# Tuning an antibody against a TlpA family disulfide reductase

The target is a TlpA family protein disulfide reductase from Alkalicoccus, or possibly one domain of it.

Target sequence: MSMPAFELYDIEEKRKYSSEEFQGKPLIITFWVSWCPDCNRDLEAKKVFYEAMDSDRLNMVMIHVPGRESEKGAGLKHYRDNNFPFLSLQDNGQKTYDAYQCMTLPTTVVVDKNGGVEAKFHDKASIQDMMPAVARVMM

Starting antibody Fv, numbered sequentially along each chain: VH: QVQLQQSGPELVKPGASVKISCKASGYTLILFLMSWVKQRPGEGPEWIGRIFLLLGKTSSTGKFKDKATLTADKSSNTAYIHLSSLTSEDSAVYFCARDIQFAILDYWGQGTTLTVSS VL: DIQMTQSPASLSASVGEAVTITCRLSENTNGLPAWYQQKQGKSPQLLVYRYDTLAEGVPSRFSGSGSGTQFSLKINSLQPEDFGTYYCQHLISIDITFGGGTKLEIK

In silico complex, binder last:
């Protein structure tokens, strides 16, 4: 299954990103909202992972889902307040979230260097559960 | 069943180097981080650093940056700490510990006692 | 510089009593607090992580709580096997930091 295409601004609306810009390397995508405790625990673990990763070998990106927020501007505030080191894009409502057939928040999608979806993890998965899929796409 | 088996005690002279091993069994080393912890007698644990073999990176506190080098060998499922330019201040028990979710040390080796004596 | 203070440094209590050990940070982090028990001559053992989640095999008389700058370990109905030293742990930036420890003596 190929990754659904997207063209999204970053959460601060500084630059537009195309899904094609992430091809050529494995990619980890995390769909998130500000109020979600599971998102926050997941993203904190991914922050340590991000500091340990080699950006020449792997990409990591968040996608904020404003269509699932309860309050306007909450996502951007949360992103800034937590000083997340990785890029967050802003979905159009939840259009990309739906295109990836996400059922939970957070949802993590592991994509190989050719744009193939290797695995999709629901909110109960830990970052440790994701590591076999990450290892497969990095091989 | 997860086990971390460390190499035996070391008695060395000041200025020497030592390499302590930590063999993992019951899981695949490269899918987890491995942390190293120092504990001097009567003191609490002190985190040295971690290695994440899958990503090819290590991190350590500034205090240990020039003292400790962390490595691992995926074929033998073994992690190592190399300690250099030893002084009496390096005399301690050294632990390896499996690091889950990037901060939680769920399984510990039995410890390796290092004694640096003139 | 973020400071972490574990209190008390030592504690004496009887079997059947409840005790509480506390760690405080000088500022909030997004950390992952954990608690370890260390018996003399042994490696530390994980008890609690992420504030209040018990590690596998840990008796329910142990509980964790807290948020932000303060977190605690409570032991209800102390048992003889609970004596030893307890350490809190926090992630400060990406570095693991341990508290100074609490020596728990029975009696």

Every structure and effect described here is a computed prediction, not a measurement.

## 1. Heavy F32->Y

Heavy F32, in CDR-H1, rests against the target's Q128. With F32->Y, the modelled complex seems about as tightly bound, so the starting design remains the running best. Tyrosine keeps the ring against Q128, and its hydroxyl brings no evident benefit.

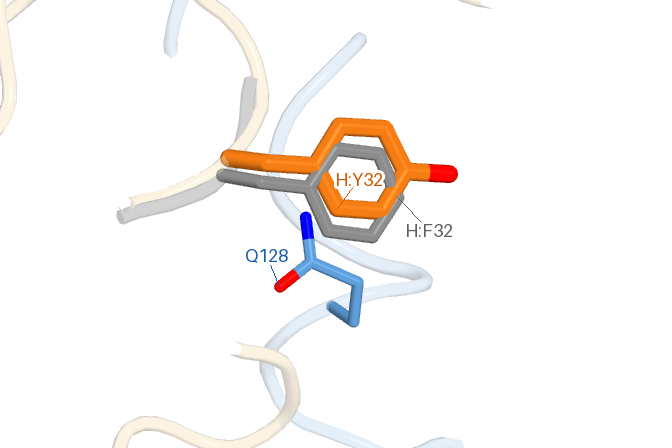
Heavy F32->Y beside Q128, with the old side chain in gray, the new one in orange and the target in blue. Here and below, any dashes link polar atoms that lie close in one sampled model; the text follows the consensus of the predictions, so the two can differ.

## 2. Heavy L31->A + L54->Q

Heavy L31 touches the target's M131 and P132, while heavy L54 in CDR-H2 lies against A135 and M138. With both replacements in place, predicted binding falls sharply, and the pair is dropped. No reliable bound arrangement emerges. Shrinking one leucine and making the other polar probably weakens hydrophobic contact along this helix, though either could be responsible.

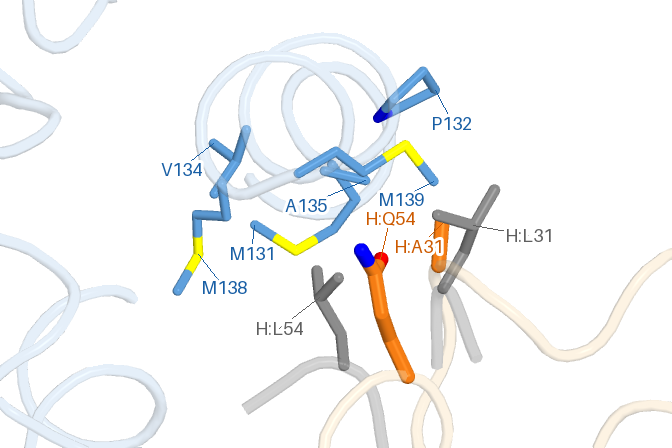
Heavy L31->A + L54->Q near target M131, P132, A135 and M138.

## 3. Heavy F102->W

Heavy F102, in CDR-H3, nestles among the target's A45, V48, F49 and I127. Our calculations indicate that F102->W disfavors complex formation, so phenylalanine stays. Tryptophan retains V48, F49 and I127 but loses A45. Elsewhere, heavy K57 loses its hydrogen bond to the target's M53 backbone, and light N30 leaves target E44. The larger ring may fit poorly enough to shift the antibody.

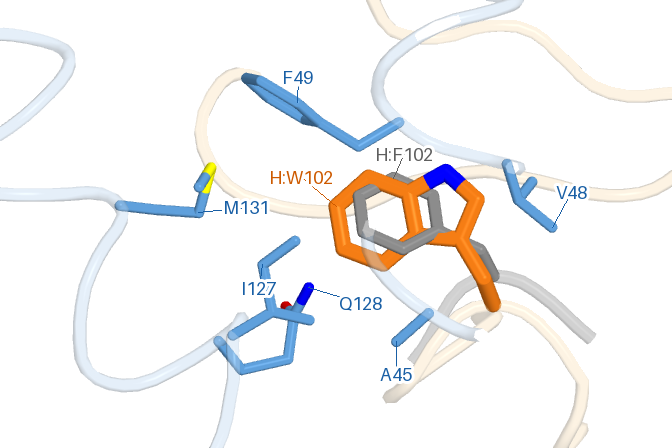
Heavy F102->W among target A45, V48, F49 and I127.

## 4. Heavy L31->V + F32->M

These CDR-H1 neighbors cover the target's M131 and P132 (heavy L31) and Q128 (heavy F32). The pair appears to impair predicted binding severely and is discarded. The candidate cannot be placed on the target with confidence. Both new residues are hydrophobic, which hints that reach or shape matters here too.

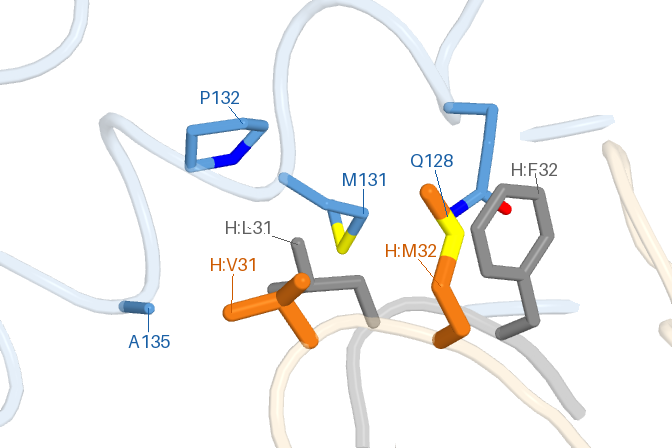
Heavy L31->V + F32->M near target Q128, M131 and P132.

## 5. Heavy F52->Y

Heavy F52, in CDR-H2, sits against the target's F49 and M131. With F52->Y, the modelled complex seems far more loosely bound, and F52 is retained. Tyrosine loses both partners and touches A52 instead. The hydroxyl that was harmless at heavy position 32 probably finds neither room nor a hydrogen-bond partner in this greasy spot.

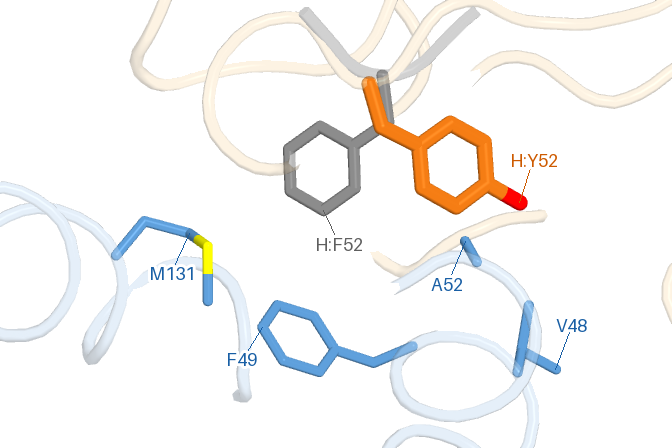
Heavy F52->Y near target F49, A52 and M131.

## 6. Heavy K57->L

Heavy K57 lies against the target's A52 and hydrogen-bonds to the backbone of M53. With K57->L in place, computed binding drops steeply, so lysine stays. The prediction no longer settles on a trustworthy complex. Leucine has no side-chain donor, suggesting that lysine's polar tip helps anchor this edge of the interface.

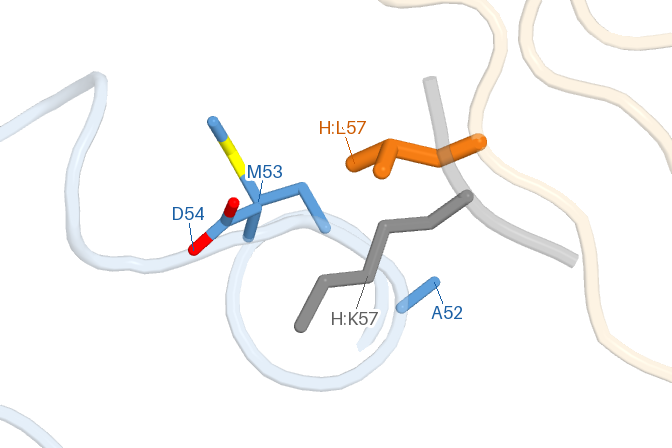
Heavy K57->L beside target A52, M53 and D54.

## 7. Heavy F32->S + I100->T

Heavy F32 leans on the target's Q128, which heavy I100 in CDR-H3 only grazes. Our calculations indicate that this pair works against complex formation, and it is set aside. Serine hydrogen-bonds to Q128 and threonine presses against it, but heavy K57 loses its bond to the target's M53 backbone. A new hydrogen bond may be poor compensation for a lost ring, although the two replacements cannot be judged separately.

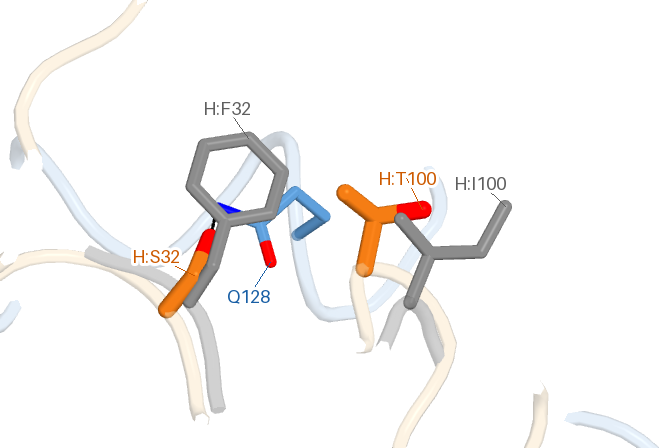
Heavy F32->S + I100->T around target Q128.

## 8. Heavy L55->F

Heavy L55, in CDR-H2, contacts the target's F49, A52, M53 and M138. L55->F appears to improve predicted binding, and this candidate becomes the running best. Phenylalanine gives up A52, keeps the others and reaches D54 and L58 in the target loop. The broader ring likely fills this largely hydrophobic patch better, outweighing a lost hydrogen bond between light N30 and target N82.

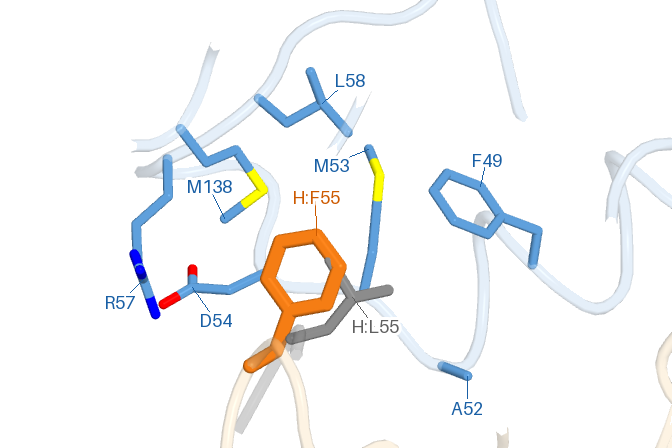
Heavy L55->F among target F49, M53, D54, L58 and M138.

## 9. Heavy L31->I

In the running best, heavy L31 touches the target's M131 and P132, and its backbone hydrogen-bonds to Q128. With L31->I, the modelled complex seems just as tightly bound, so leucine stays. Isoleucine keeps the backbone bond and P132 but loses M131. A hydrophobic side chain of the same size is apparently enough.

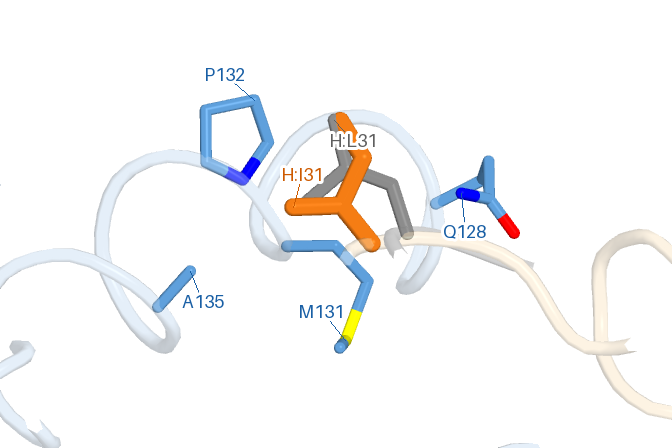
Heavy L31->I near target Q128, M131 and P132.

## 10. Heavy F32->S + L54->W

Heavy F32 meets the target's Q128, and heavy L54 meets A135 and M138. With these replacements in place, predicted binding falls a long way, and neither is kept. Serine scarcely reaches Q128, while tryptophan holds both of leucine's partners. Near target R41, light Y51 gains contact and light R50 is no longer close to that like charge. F32->S has now appeared in two weaker candidates, making it a suspect, but tryptophan's bulk could also contribute.

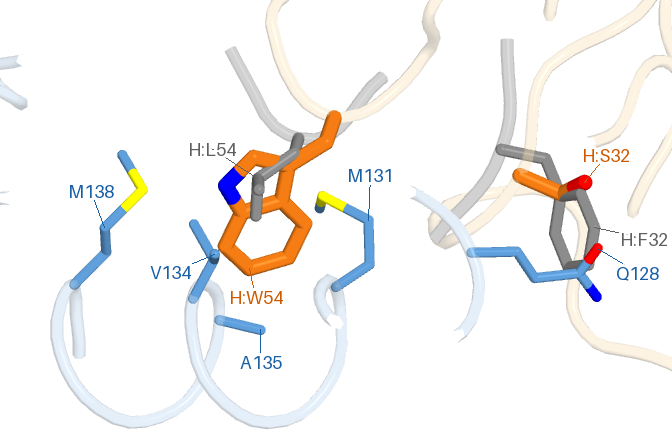
Heavy F32->S + L54->W near target Q128, A135 and M138.

## 11. Heavy L54->N

This candidate changes only heavy L54, the leucine against the target's A135 and M138. Our calculations indicate that L54->N strongly disfavors complex formation, so it is dropped. No dependable binding geometry results. Asparagine is close to leucine in size, so its polarity is the likely problem: these nonpolar neighbors offer an amide little in return for shedding water.

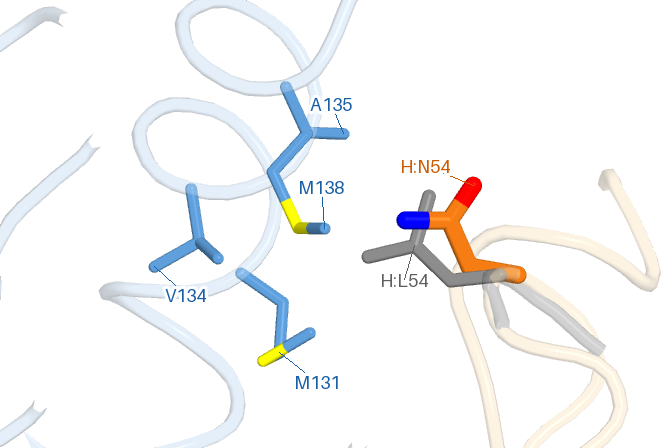
Heavy L54->N near target A135 and M138.

## 12. Heavy F32->Y + I100->H

Heavy F32 rests on the target's Q128, and heavy I100 just brushes it. Together, the replacements appear to improve predicted binding, and both join F55 in the running best. Tyrosine and histidine each lie against Q128, and their flat rings plausibly suit its planar amide. F32->Y alone was neutral, which points toward histidine, but that comparison predates L55->F, so the pair shares the credit.

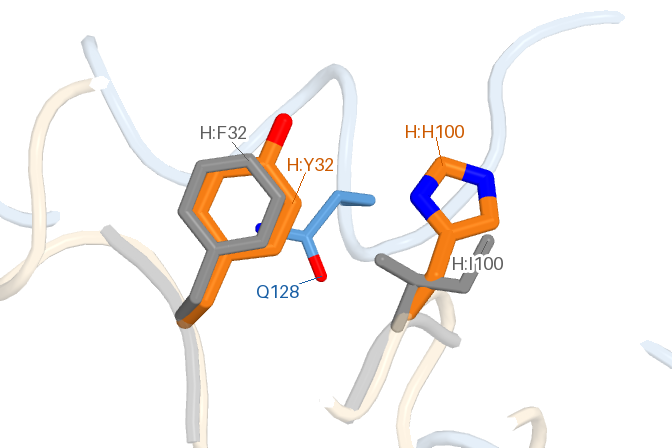
Heavy F32->Y + I100->H around target Q128.

## 13. Heavy T28->D

Heavy T28, in CDR-H1, makes no consistent contact with the target. With T28->D, the modelled complex seems no tighter or looser, and threonine stays. Aspartate finds no steady partner either, so its charge probably faces solvent. Light I94 loses a contact with target V48 at no apparent cost.

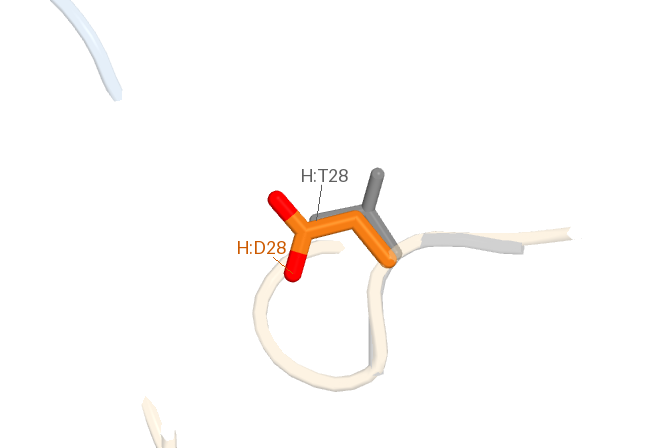
Heavy T28->D, with no target residue close enough to be drawn.

## 14. Heavy L54->F

In the current model, heavy L54 touches the target's A135. With L54->F in place, computed binding stays level, so the running best is unchanged. Phenylalanine reaches both A135 and M138, while heavy F102 gains target A45 and light L32 gains E44. However, heavy L31 loses target M131 and P132, and heavy F55 loses L58. The site seems to accept a larger hydrophobic group, with gains and losses roughly cancelling.

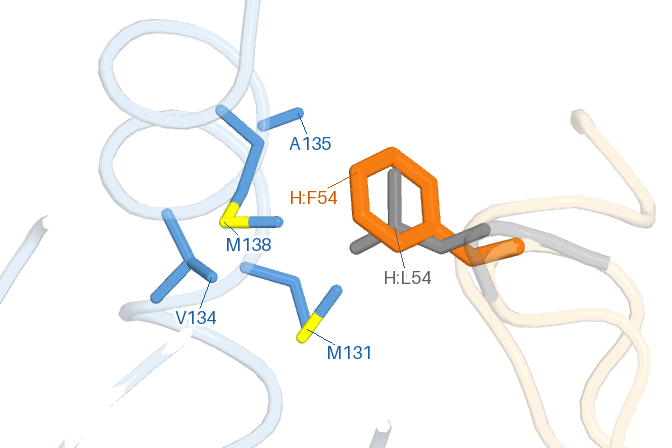
Heavy L54->F near target A135 and M138.

## 15. Heavy Y32->E

Heavy Y32 holds its ring against the target's Q128. Our calculations indicate that Y32->E hinders complex formation, so tyrosine stays. Glutamate hardly touches Q128, and the backbones of heavy L31 and Q101 both lose their hydrogen bonds to it. Heavy Q101 also moves off target S126 to lean on Q128. The ring may help hold Q128 where those backbones can reach it.

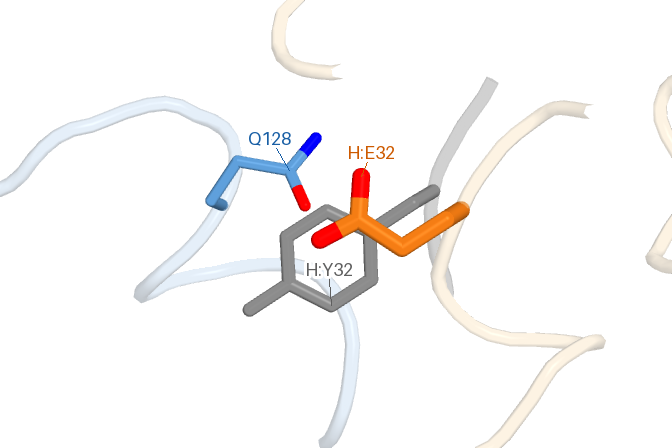
Heavy Y32->E beside target Q128.

## 16. Heavy T58->A

Heavy T58, in CDR-H2, has no lasting contact with the target. T58->A appears to improve predicted binding and is carried into the running best. Alanine makes no steady contact either, but neighboring heavy K57 gains a hydrogen bond to the target's E51 backbone and stops resting against M53 and D54. The benefit is probably indirect, perhaps because the smaller residue lets the loop reposition the lysine.

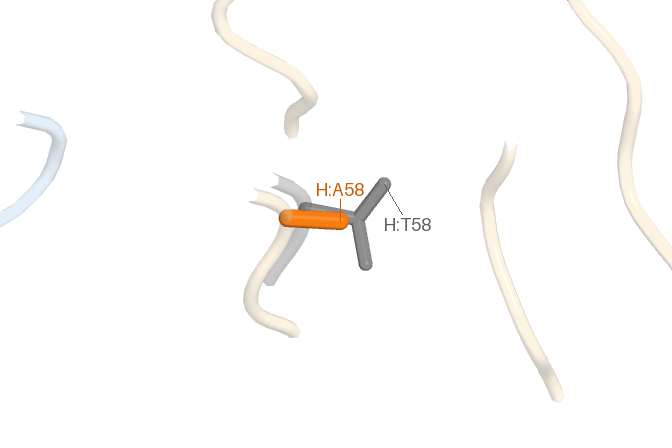
Heavy T58->A, with no target residue near enough to be shown.

## 17. Heavy Q101->I + light L91->R

Heavy Q101 touches the target's S126 and hydrogen-bonds through its backbone to Q128. Light L91, in CDR-L3, sits against target V48. With both replacements, the modelled complex seems more loosely bound, and neither is kept. Isoleucine contacts I127 instead, and the backbone bond disappears. Arginine still touches V48, but heavy R50 loses that residue and heavy F102 loses target M131. The missing bond, the charge beside a hydrophobic surface, or both could explain the decline.

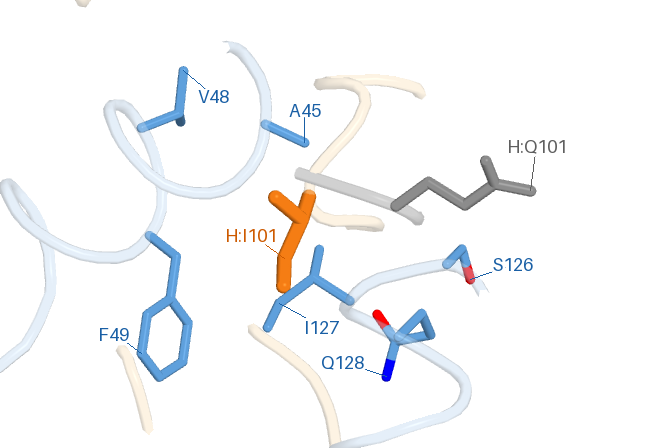
Heavy Q101->I near target S126, I127 and Q128.

## The final design

The best design overall is candidate 16, carrying heavy F32->Y + L55->F + T58->A + I100->H with the light chain unchanged. It is predicted to bind far better than the starting design, with a confidently modelled interface.

Final sequence: VH: QVQLQQSGPELVKPGASVKISCKASGYTLILYLMSWVKQRPGEGPEWIGRIFLLFGKASSTGKFKDKATLTADKSSNTAYIHLSSLTSEDSAVYFCARDHQFAILDYWGQGTTLTVSS VL: DIQMTQSPASLSASVGEAVTITCRLSENTNGLPAWYQQKQGKSPQLLVYRYDTLAEGVPSRFSGSGSGTQFSLKINSLQPEDFGTYYCQHLISIDITFGGGTKLEIK

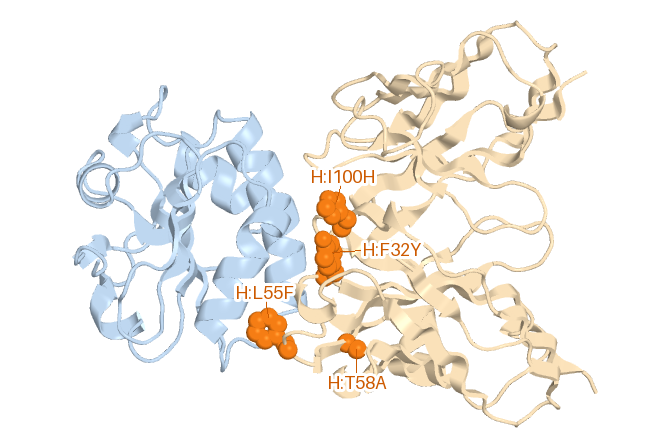
The final complex, with the target in pale blue, the antibody in pale orange and the replaced side chains as orange spheres.

## What this target wants

The predictions favor hydrophobic coverage of the target helices bearing V48 and F49 and I127 through M138. Phenylalanine is the preferred residue among those tried at heavy 52, 55 and 102, with F55 extending onto the target loop at M53, D54 and L58. Heavy 31 accepts leucine or isoleucine, and heavy 54 accepts leucine or phenylalanine. Light L91 and I94 add nonpolar contact with target V48.

Around the target's Q128, the models favor an aromatic ring at heavy 32, best as tyrosine paired with heavy H100, along with backbone hydrogen bonds from heavy L31 and Q101. At the other edge, they favor heavy K57 bonding to the target's E51 and M53 backbone, with alanine next door at heavy 58.

The calculations argue against a hydroxyl on the heavy 52 ring, tryptophan at heavy 102, a polar amide at heavy 54, leucine at heavy 57 and glutamate at heavy 32. Serine at heavy 32 and arginine at light 91 also warrant caution, though each appears only alongside another replacement.